# Mutating a minibinder against an HD domain-containing protein

The target is an HD domain-containing protein from Bdelloidea.

Target sequence: MSSIDNSLNEIRSLYEQHGDSEYYGEQITQYEHAIQAAYFTEKFDAADYELIIAAFLHDIGHLLGKDEDELMSDYGVMRHEIIGAEYLKQRHFSDRICRLIQNHVNAKRYLTYINNDYYNKLSDASKKTLEYQGGPMTQHEAEKFQQDPLFNLCLKLRSFDEAAKLVDFDYTEKGEHYWTLVRNHLISNSLQ

Starting binder: MKIDYNGKSPLEFLQETLKAKPSVDEIREFLQKHLDILDQMSQEEGQEFADSFVILLIEKSMQ

Predicted starting complex, target first:
């Protein structure tokens, strides 16, 4: 079995074994959220396969938490975006995917800094996780984040992440498409 | 299947919703009720909607 197939099977197993867990504070599962995020990303920006994959895997860090010190109480895994990005980097995902995933919490912190209405309308779970994640950005952090070449894509990804909380979304046959995109990415990226 | 968006295209219907400057929760509720509209949009229409959504998130901060 190739190194690519080993990595793919390992990642799939995380979602098969842990993906039915509650997406904290929401009426959907972790796997259901992943599929919705990828689905909305693909419907709204279908040409960017790396963005779709980043949306699909952005919360993988929540499936990797093993120690109590890595938990935000009952709100998920502390620093899941960093843990997830490092996990995928070690498995030869592109830098672009890993950086998009790592920054998806920073996008929330940015929006809560510049948009108090956005903060007030976050779910209770998202408000609580924001507290663990460092709160709204400072002015200096926001100015630095705005200069990131991926800034606009991070905001797009955040928008799809916010949309990906629909109840009764029919996801039962959609997952295999996104696993195919992941496999194709791993093949393409390993040949470079 | 025939879907009546009050005589408007799917994109026109979505754009009118965004003109009311809804919250993220209101957009989510709208999408839940009208999931079929996403299947009717072209790629270009979808990209235009996504850009408008990002602009909405930013514009509310500029008030």
């Amino acid at each position: 079995m190739s190194s690519i197939d080993n990595s793919l099977n390992e990642i799939r197993s995380l979602y098969e074994q842990h993906g039915d867990s509650e997406y904290y504070g929401e009426q959907i599962t972790q796997y259901e959220h992943a599929i919705q995020a990828a689905y909305f990303t693909e419907k709204f920006d279908a040409a960017d396969y790396e963005l779709i994959i980043a949306a699909f895997l952005h919360d993988i860090g929540h499936l990797l938490g093993k120690d109590e010190d890595e938990l935000m109480s009952d709100y998920g895994v502390m620093r899941h975006e960093i843990i997830g990005a490092e996990y995928l980097k070690q498995r030869h995902f592109s830098d672009r995917i890993c950086r998009l995933i790592q920054n998806h919490v920073n996008a929330k912190r940015y929006l809560t800094y510049i948009n108090n209405d956005y903060y007030n309308k976050l779910s209770d779970a998202s408000k609580k996780t924001l507290e663990y994640q460092g709160g709204p950005m400072t002015q200096h952090e926001a100015e630095k984040f705005q200069q990131d070449p991926l800034f606009n894509l991070c905001l797009k990804l955040r928008s799809f992440d916010e949309a990906a909380k629909l109840v009764d979304f029919d996801y039962t046959e959609k997952g295999e498409h996104y696993w195919t995109l992941v496999r194709n990415h791993l093949i393409s990226n390993s040949l470079q | 299947m025939k879907i009546d968006y009050n005589g408007k295209s799917p994109l026109e219907f979505l754009q009118e919703t965004l003109k009311a400057k809804p919250s993220v929760d209101e957009i989510r509720e709208f999408l839940q009720k009208h999931l079929d509209i996403l299947d009717q949009m072209s790629q270009e229409e979808g990209q235009e909607f996504a850009d408008s959504f990002v602009i909405l998130l930013i514009e509310k901060s500029m008030q």

Nothing here has been assayed: all structures and effects on binding are a model's predictions.

## Glutamate in place of Asp36, methionine in place of Leu57

Problem: Binder Asp36 has no lasting contact. Leu57 rests against target Leu111, Tyr118 and Ser159, its backbone hydrogen-bonding to Asn115. Does this mutant bind more tightly or more loosely than the start?

Solution: More tightly, the model predicts, so it becomes the baseline for further mutations. The contacts are unchanged and do not explain the gain.

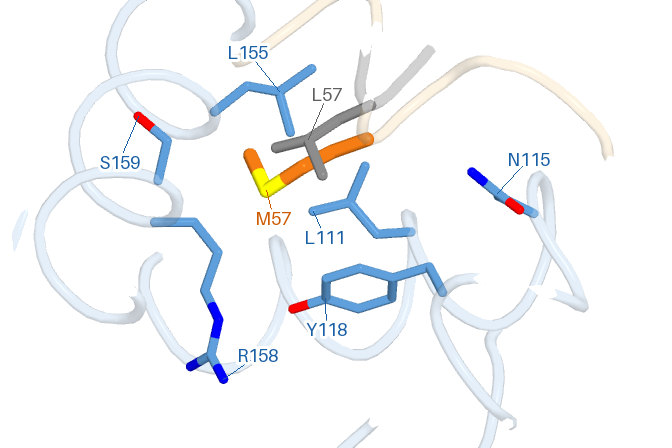
Methionine (orange) in place of Leu57 (gray), near target Leu111, Tyr118 and Ser159 (blue). Only one of the repeated predictions is pictured each time, with dashes for its possible hydrogen bonds; the text goes by what most predictions agree on, which may be fewer bonds.

## Histidine in place of Gln43 and Phe53, valine in place of Phe49

Problem: Binder Gln43 grazes target residues 44–47, Phe49 meets target Phe44, and Phe53 meets target Ser159. Is affinity expected to increase?

Solution: No; a large decrease is expected, and the baseline stays. No reliable pose emerges, perhaps because two large nonpolar rings are lost.

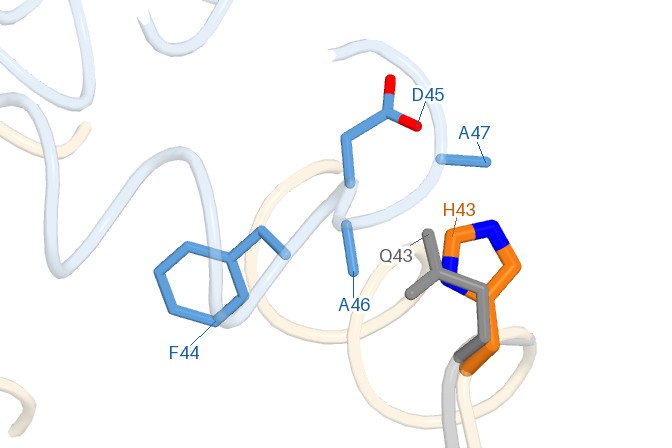
Histidine in place of Gln43, overlaid on the baseline pose near target Phe44 and Ala46.

## Methionine in place of Leu31, asparagine in place of Gln43

Problem: Binder Leu31, in helix 2, leans on target Phe40, while Gln43 skims the surface. Does the mutant hold on more tightly?

Solution: Seemingly not; its predicted grip loosens greatly, and its placement is uncertain. Leucine's branched shape may matter, though neither mutation is isolated.

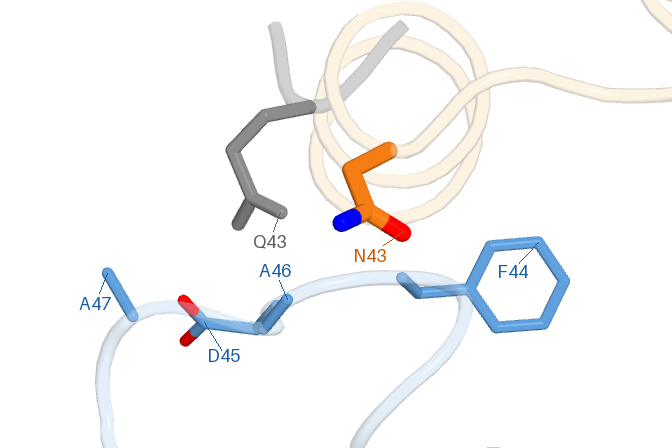
Asparagine in place of Gln43, near target Asp45 and Ala46.

## Glutamate in place of Asp39, asparagine in place of Met57

Problem: Binder Asp39 forms a salt bridge with target Lys43, and Met57 touches target Leu111, Tyr118 and Ser159. Say whether these mutations raise binding.

Solution: They don't; they lower predicted binding. The pose shifts, Glu39 reaches target Tyr39 and Lys174, and Asn57 finds no stable partner. A short amide probably suits that largely nonpolar patch poorly.

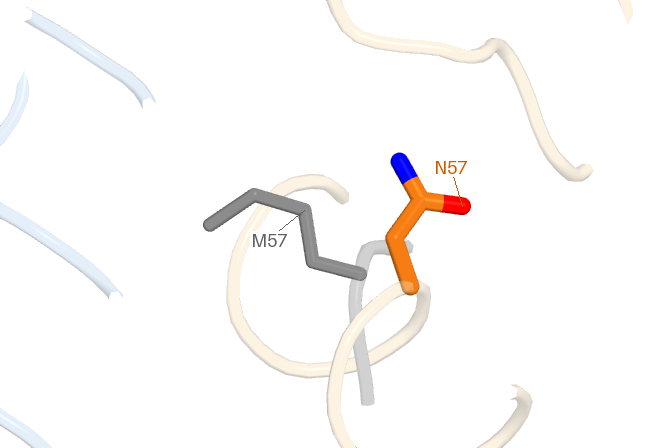
Asparagine in place of Met57, with the old binder overlaid on the new pose.

## Glutamate in place of Leu31, tyrosine in place of Leu38, tryptophan in place of Phe49

Problem: Together, these binder residues cover target Phe40, Lys43 and Phe44. Does the mutant have better affinity than the baseline?

Solution: No, far poorer predicted affinity, with no convincing pose. Added charge and bulk may both disrupt packing around the target's rings.

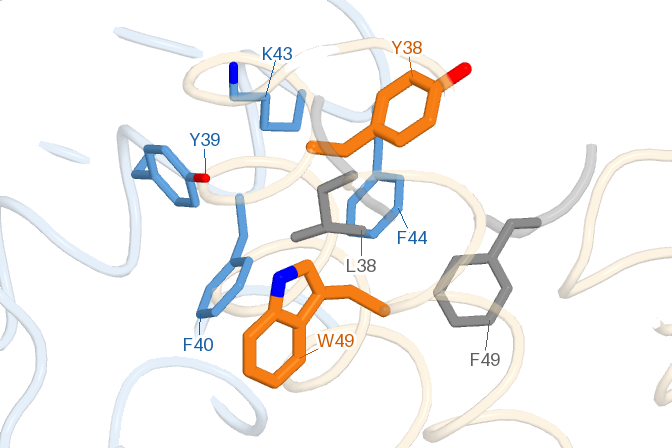
Tyrosine in place of Leu38 and tryptophan in place of Phe49, overlaid on the baseline pose near target Phe40 and Phe44.

## Arginine in place of Leu38, tyrosine in place of Gln47, serine in place of Asp51

Problem: Binder Leu38 lies against target Phe40, Lys43 and Phe44. Gln47 hydrogen-bonds to target Phe44 and Asp45, and Asp51 pairs with target Lys156. Keep, cut, or indifferent?

Solution: Cut; modelled binding worsens sharply and the pose is unresolved. Charging a nonpolar contact and removing a salt bridge could both contribute.

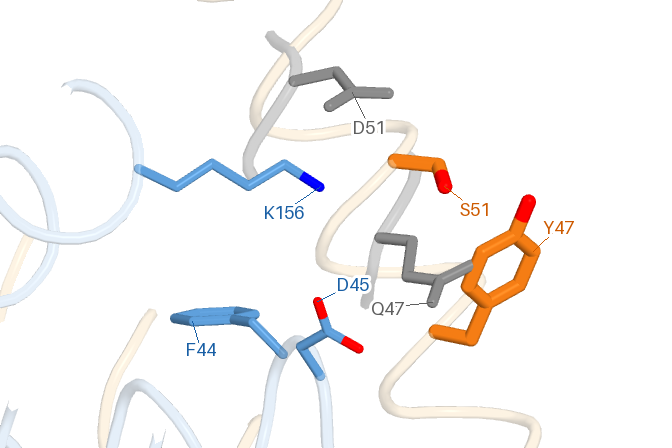
Tyrosine in place of Gln47 and serine in place of Asp51, overlaid on the baseline pose near target Asp45 and Lys156.

## Lysine in place of Ala20, serine in place of Gln32, glutamate in place of Gln43

Problem: Binder Ala20 and Gln43 make little or no contact, while Gln32 touches target Leu166 and hydrogen-bonds to the Val167 backbone. Does the mutant bind more tightly or more loosely?

Solution: Far more loosely, unfortunately, by prediction. Without a trustworthy pose, the cause is unclear.

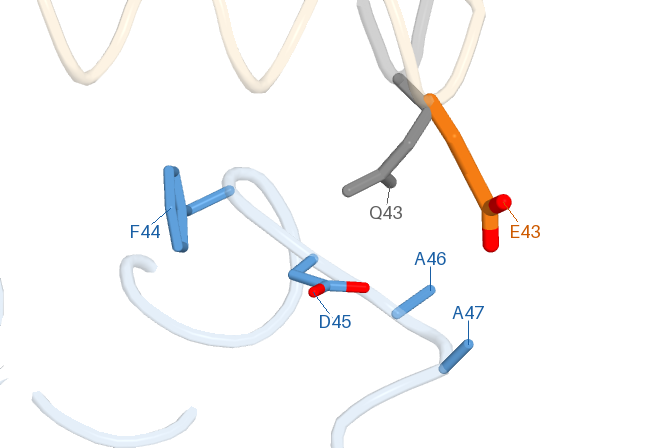
Glutamate in place of Gln43, near target Asp45 and Ala46.

## Tyrosine in place of Arg28, serine in place of Glu59

Problem: Binder Arg28 holds target Glu162 by a salt bridge and a hydrogen bond. Glu59's backbone bonds to target Asn115. Is higher affinity expected?

Solution: No; a steep decrease is expected, with no dependable pose. Tyrosine cannot supply arginine's charge, making it the likelier cause.

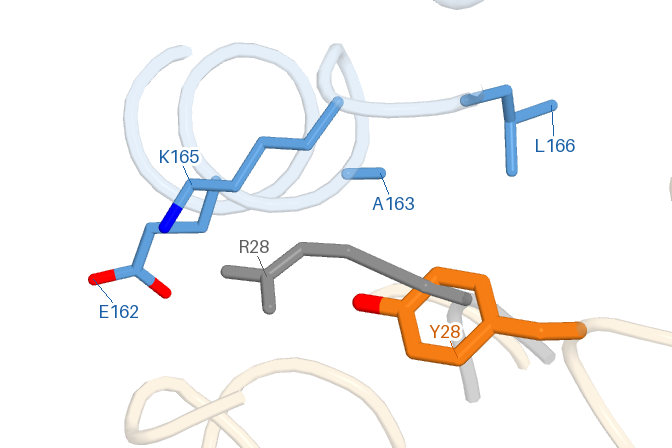
Tyrosine in place of Arg28, near target Glu162 and Leu166.

## Methionine in place of Val24, lysine in place of Gln47, glycine in place of Ala50

Problem: Binder Val24 touches target Glu162, Gln47 bonds to target Phe44 and Asp45, and Ala50 meets target Phe160. Does the mutant hold on more tightly?

Solution: Seemingly yes; its predicted grip is far tighter, making it the baseline. Met24 still touches target Glu162, Lys47 loses the hydrogen bonds and nears like-charged target Lys156, and Gly50 grazes target Phe44. These contacts hardly explain the gain. Helix 2 may settle better, since it now reaches target Asp168 and Tyr171.

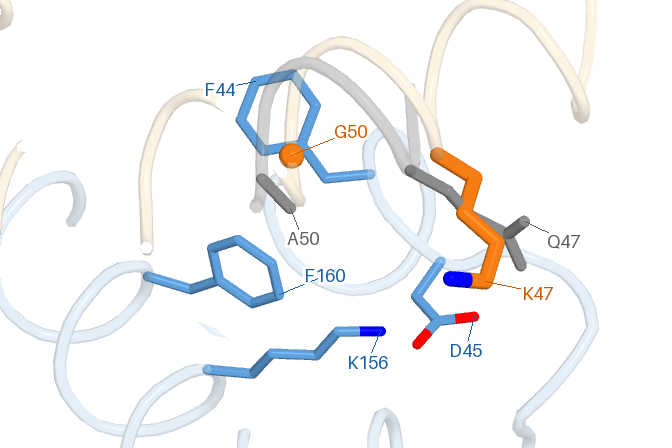
Lysine in place of Gln47 and glycine in place of Ala50, near target Phe44, Lys156 and Phe160.

## Glycine in place of Leu35, leucine in place of Ser61

Problem: Binder Leu35 nestles among target Phe40, Phe169 and Tyr171, and Ser61 hydrogen-bonds to target Ile114 and Asn115. Say whether binding rises.

Solution: It doesn't; computed binding falls. Leu61 trades those bonds for contact with target Leu111, and Gly35 only brushes target Tyr39 and Phe169, probably leaving the aromatic cluster underfilled.

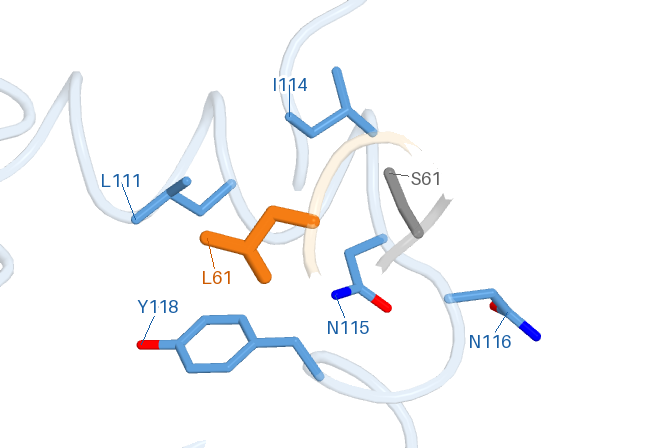
Leucine in place of Ser61, near target Leu111, Ile114 and Asn115.

## Serine in place of Gln32 and Met62, phenylalanine in place of Ser61

Problem: Binder Gln32 contacts target Leu166 and Asp168. Ser61 bonds to target Ile114 and Asn115, and Met62 skims Ile114. Is affinity better than the baseline's?

Solution: Yes, better predicted affinity, and all three mutations carry forward. Ser32 makes little contact, Ser62 touches target Ile114, and Phe61 lies against target Leu111 and Glu162. The ring's broad surface may drive the gain.

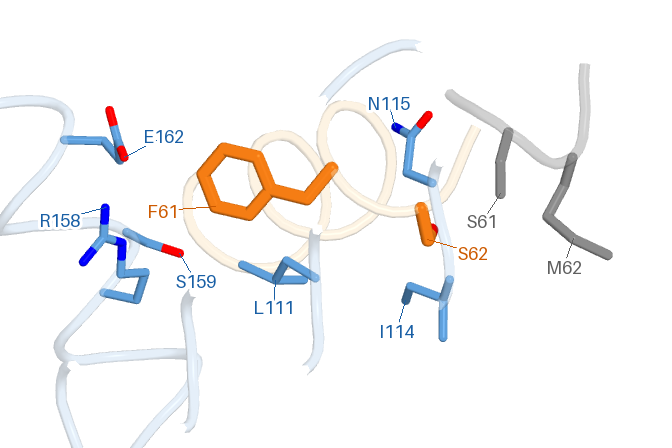
Phenylalanine in place of Ser61 and serine in place of Met62 near target Leu111, Ile114 and Glu162, with the old binder overlaid.

## Glutamine in place of Met1 and Asp25, methionine in place of Phe49

Problem: Of these binder residues, only Phe49 has a steady partner, target Phe44. Keep, cut, or indifferent?

Solution: Cut; predicted binding worsens greatly. Met49 retains that partner, but binder Leu35 loses target Tyr39 and Phe40. The ring may brace neighboring packing.

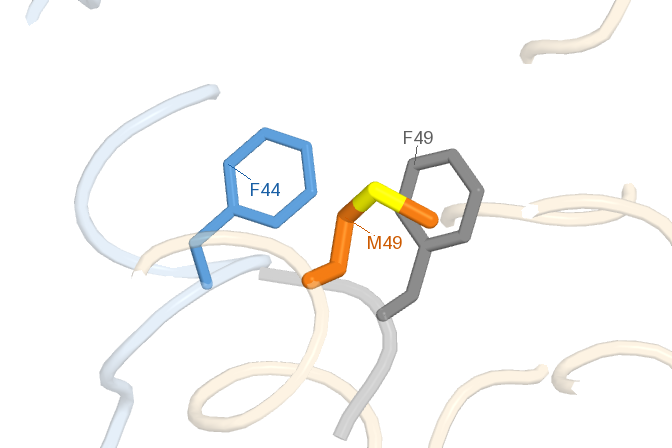
Methionine in place of Phe49, beside target Phe44.

## Arginine in place of Tyr5, glutamate in place of Gln43

Problem: Binder Tyr5, in a loop, has no lasting contact, and Gln43 touches target Ala46. Does the mutant bind more tightly or more loosely?

Solution: More tightly, by prediction, and it becomes the baseline. Neither position changes partners, leaving the gain unexplained. Ser32 and Glu43 both now appear tolerable, casting suspicion on their earlier companion Lys20, although the background differs.

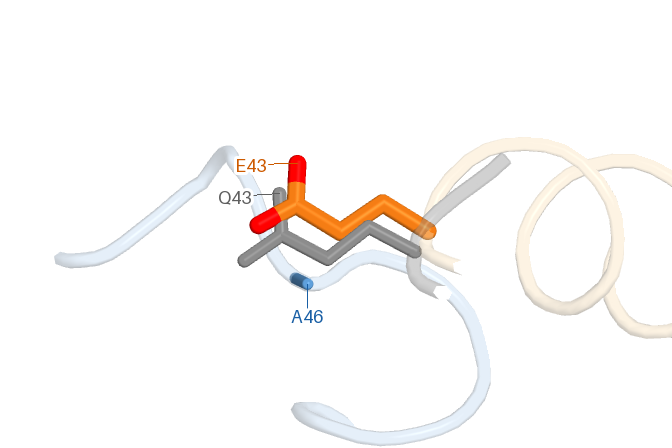
Glutamate in place of Gln43, beside target Ala46.

## Alanine in place of Ser32, methionine in place of Phe49

Problem: Binder Ser32 brushes target Leu166, and Phe49 meets target Phe44. Is affinity expected to increase?

Solution: No; a large decrease is expected. Both new residues touch those partners, but binder Phe61 loses target Leu111 and Tyr118. Met49, shared by two steep declines, is the likelier cause.

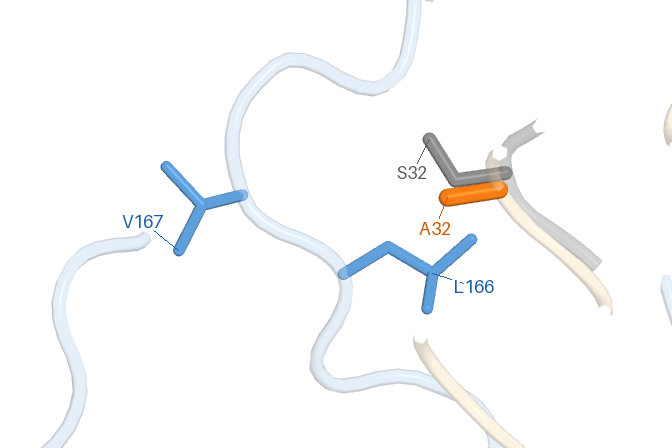
Alanine in place of Ser32, near target Leu166 and Val167.

## Glutamate in place of Leu31 and Gly50, threonine in place of Ser62

Problem: Binder Leu31 leans on target Phe40, Gly50 grazes target Phe44, and Ser62's backbone bonds to target Asn115. Does the mutant hold on more tightly?

Solution: Seemingly not; its modelled grip loosens drastically, leaving no credible pose. Burying carboxylates beside aromatic rings is probably costly.

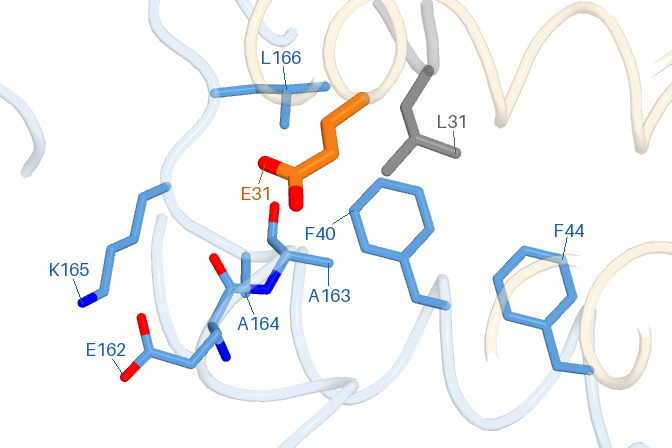
Glutamate in place of Leu31, overlaid on the baseline pose near target Phe40 and Glu162.

## Leucine in place of Lys21, glutamate in place of Asp39, aspartate in place of Phe61

Problem: Binder Lys21 has no stable partner. Asp39 bonds to target Tyr39, Lys43 and Tyr171, and Phe61 covers target Leu111, Tyr118 and Glu162. Say whether binding rises.

Solution: It doesn't; predicted binding falls. Glu39 loses target Tyr171, and Asp61 touches only target Lys121. Both the lost hydrogen bond and the lost ring may matter.

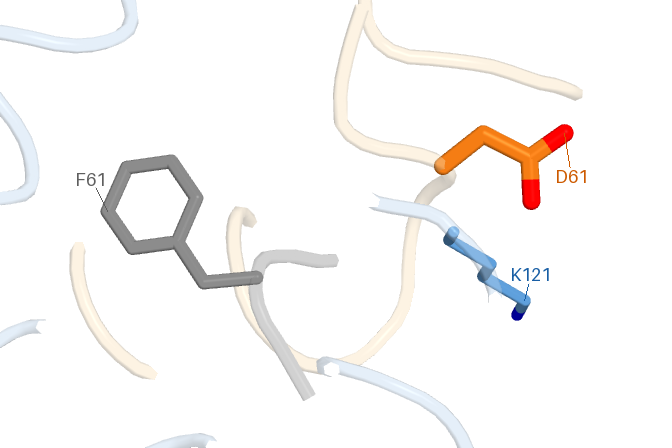
Aspartate in place of Phe61 near target Lys121, with the old binder overlaid.

## What the target wants

The best design is the mutant that introduces Arg5 and Glu43, predicted to bind far better than the start.

Final binder: MKIDRNGKSPLEFLQETLKAKPSMDEIREFLSKHLEILDQMSEEEGKEFGDSFVILMIEKFSQ

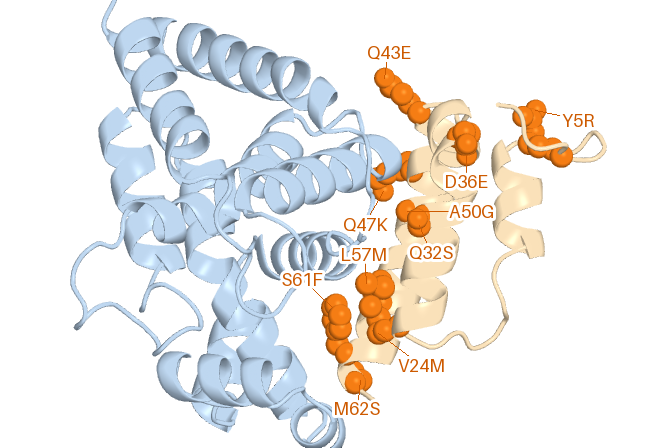
The final complex, with the target pale blue, the binder pale orange and mutated side chains as orange spheres.

The predictions favor nonpolar side chains against target Phe40, Phe44 and nearby rings: leucines at binder positions 31, 35 and 38, and phenylalanines at 49 and 53. Further along helix 3, they favor Met57 against target Ser159 and Phe61 against target Leu111 and Tyr118. Binder Arg28 and Asp39 supply charges complementary to target Glu162 and Lys43.

They disfavor charge at binder positions 31, 38 and 50, glycine at 35, short polar residues at 57 and 61, and replacement of Arg28 or Phe49. Because every mutant combines mutations, each preference remains an inference.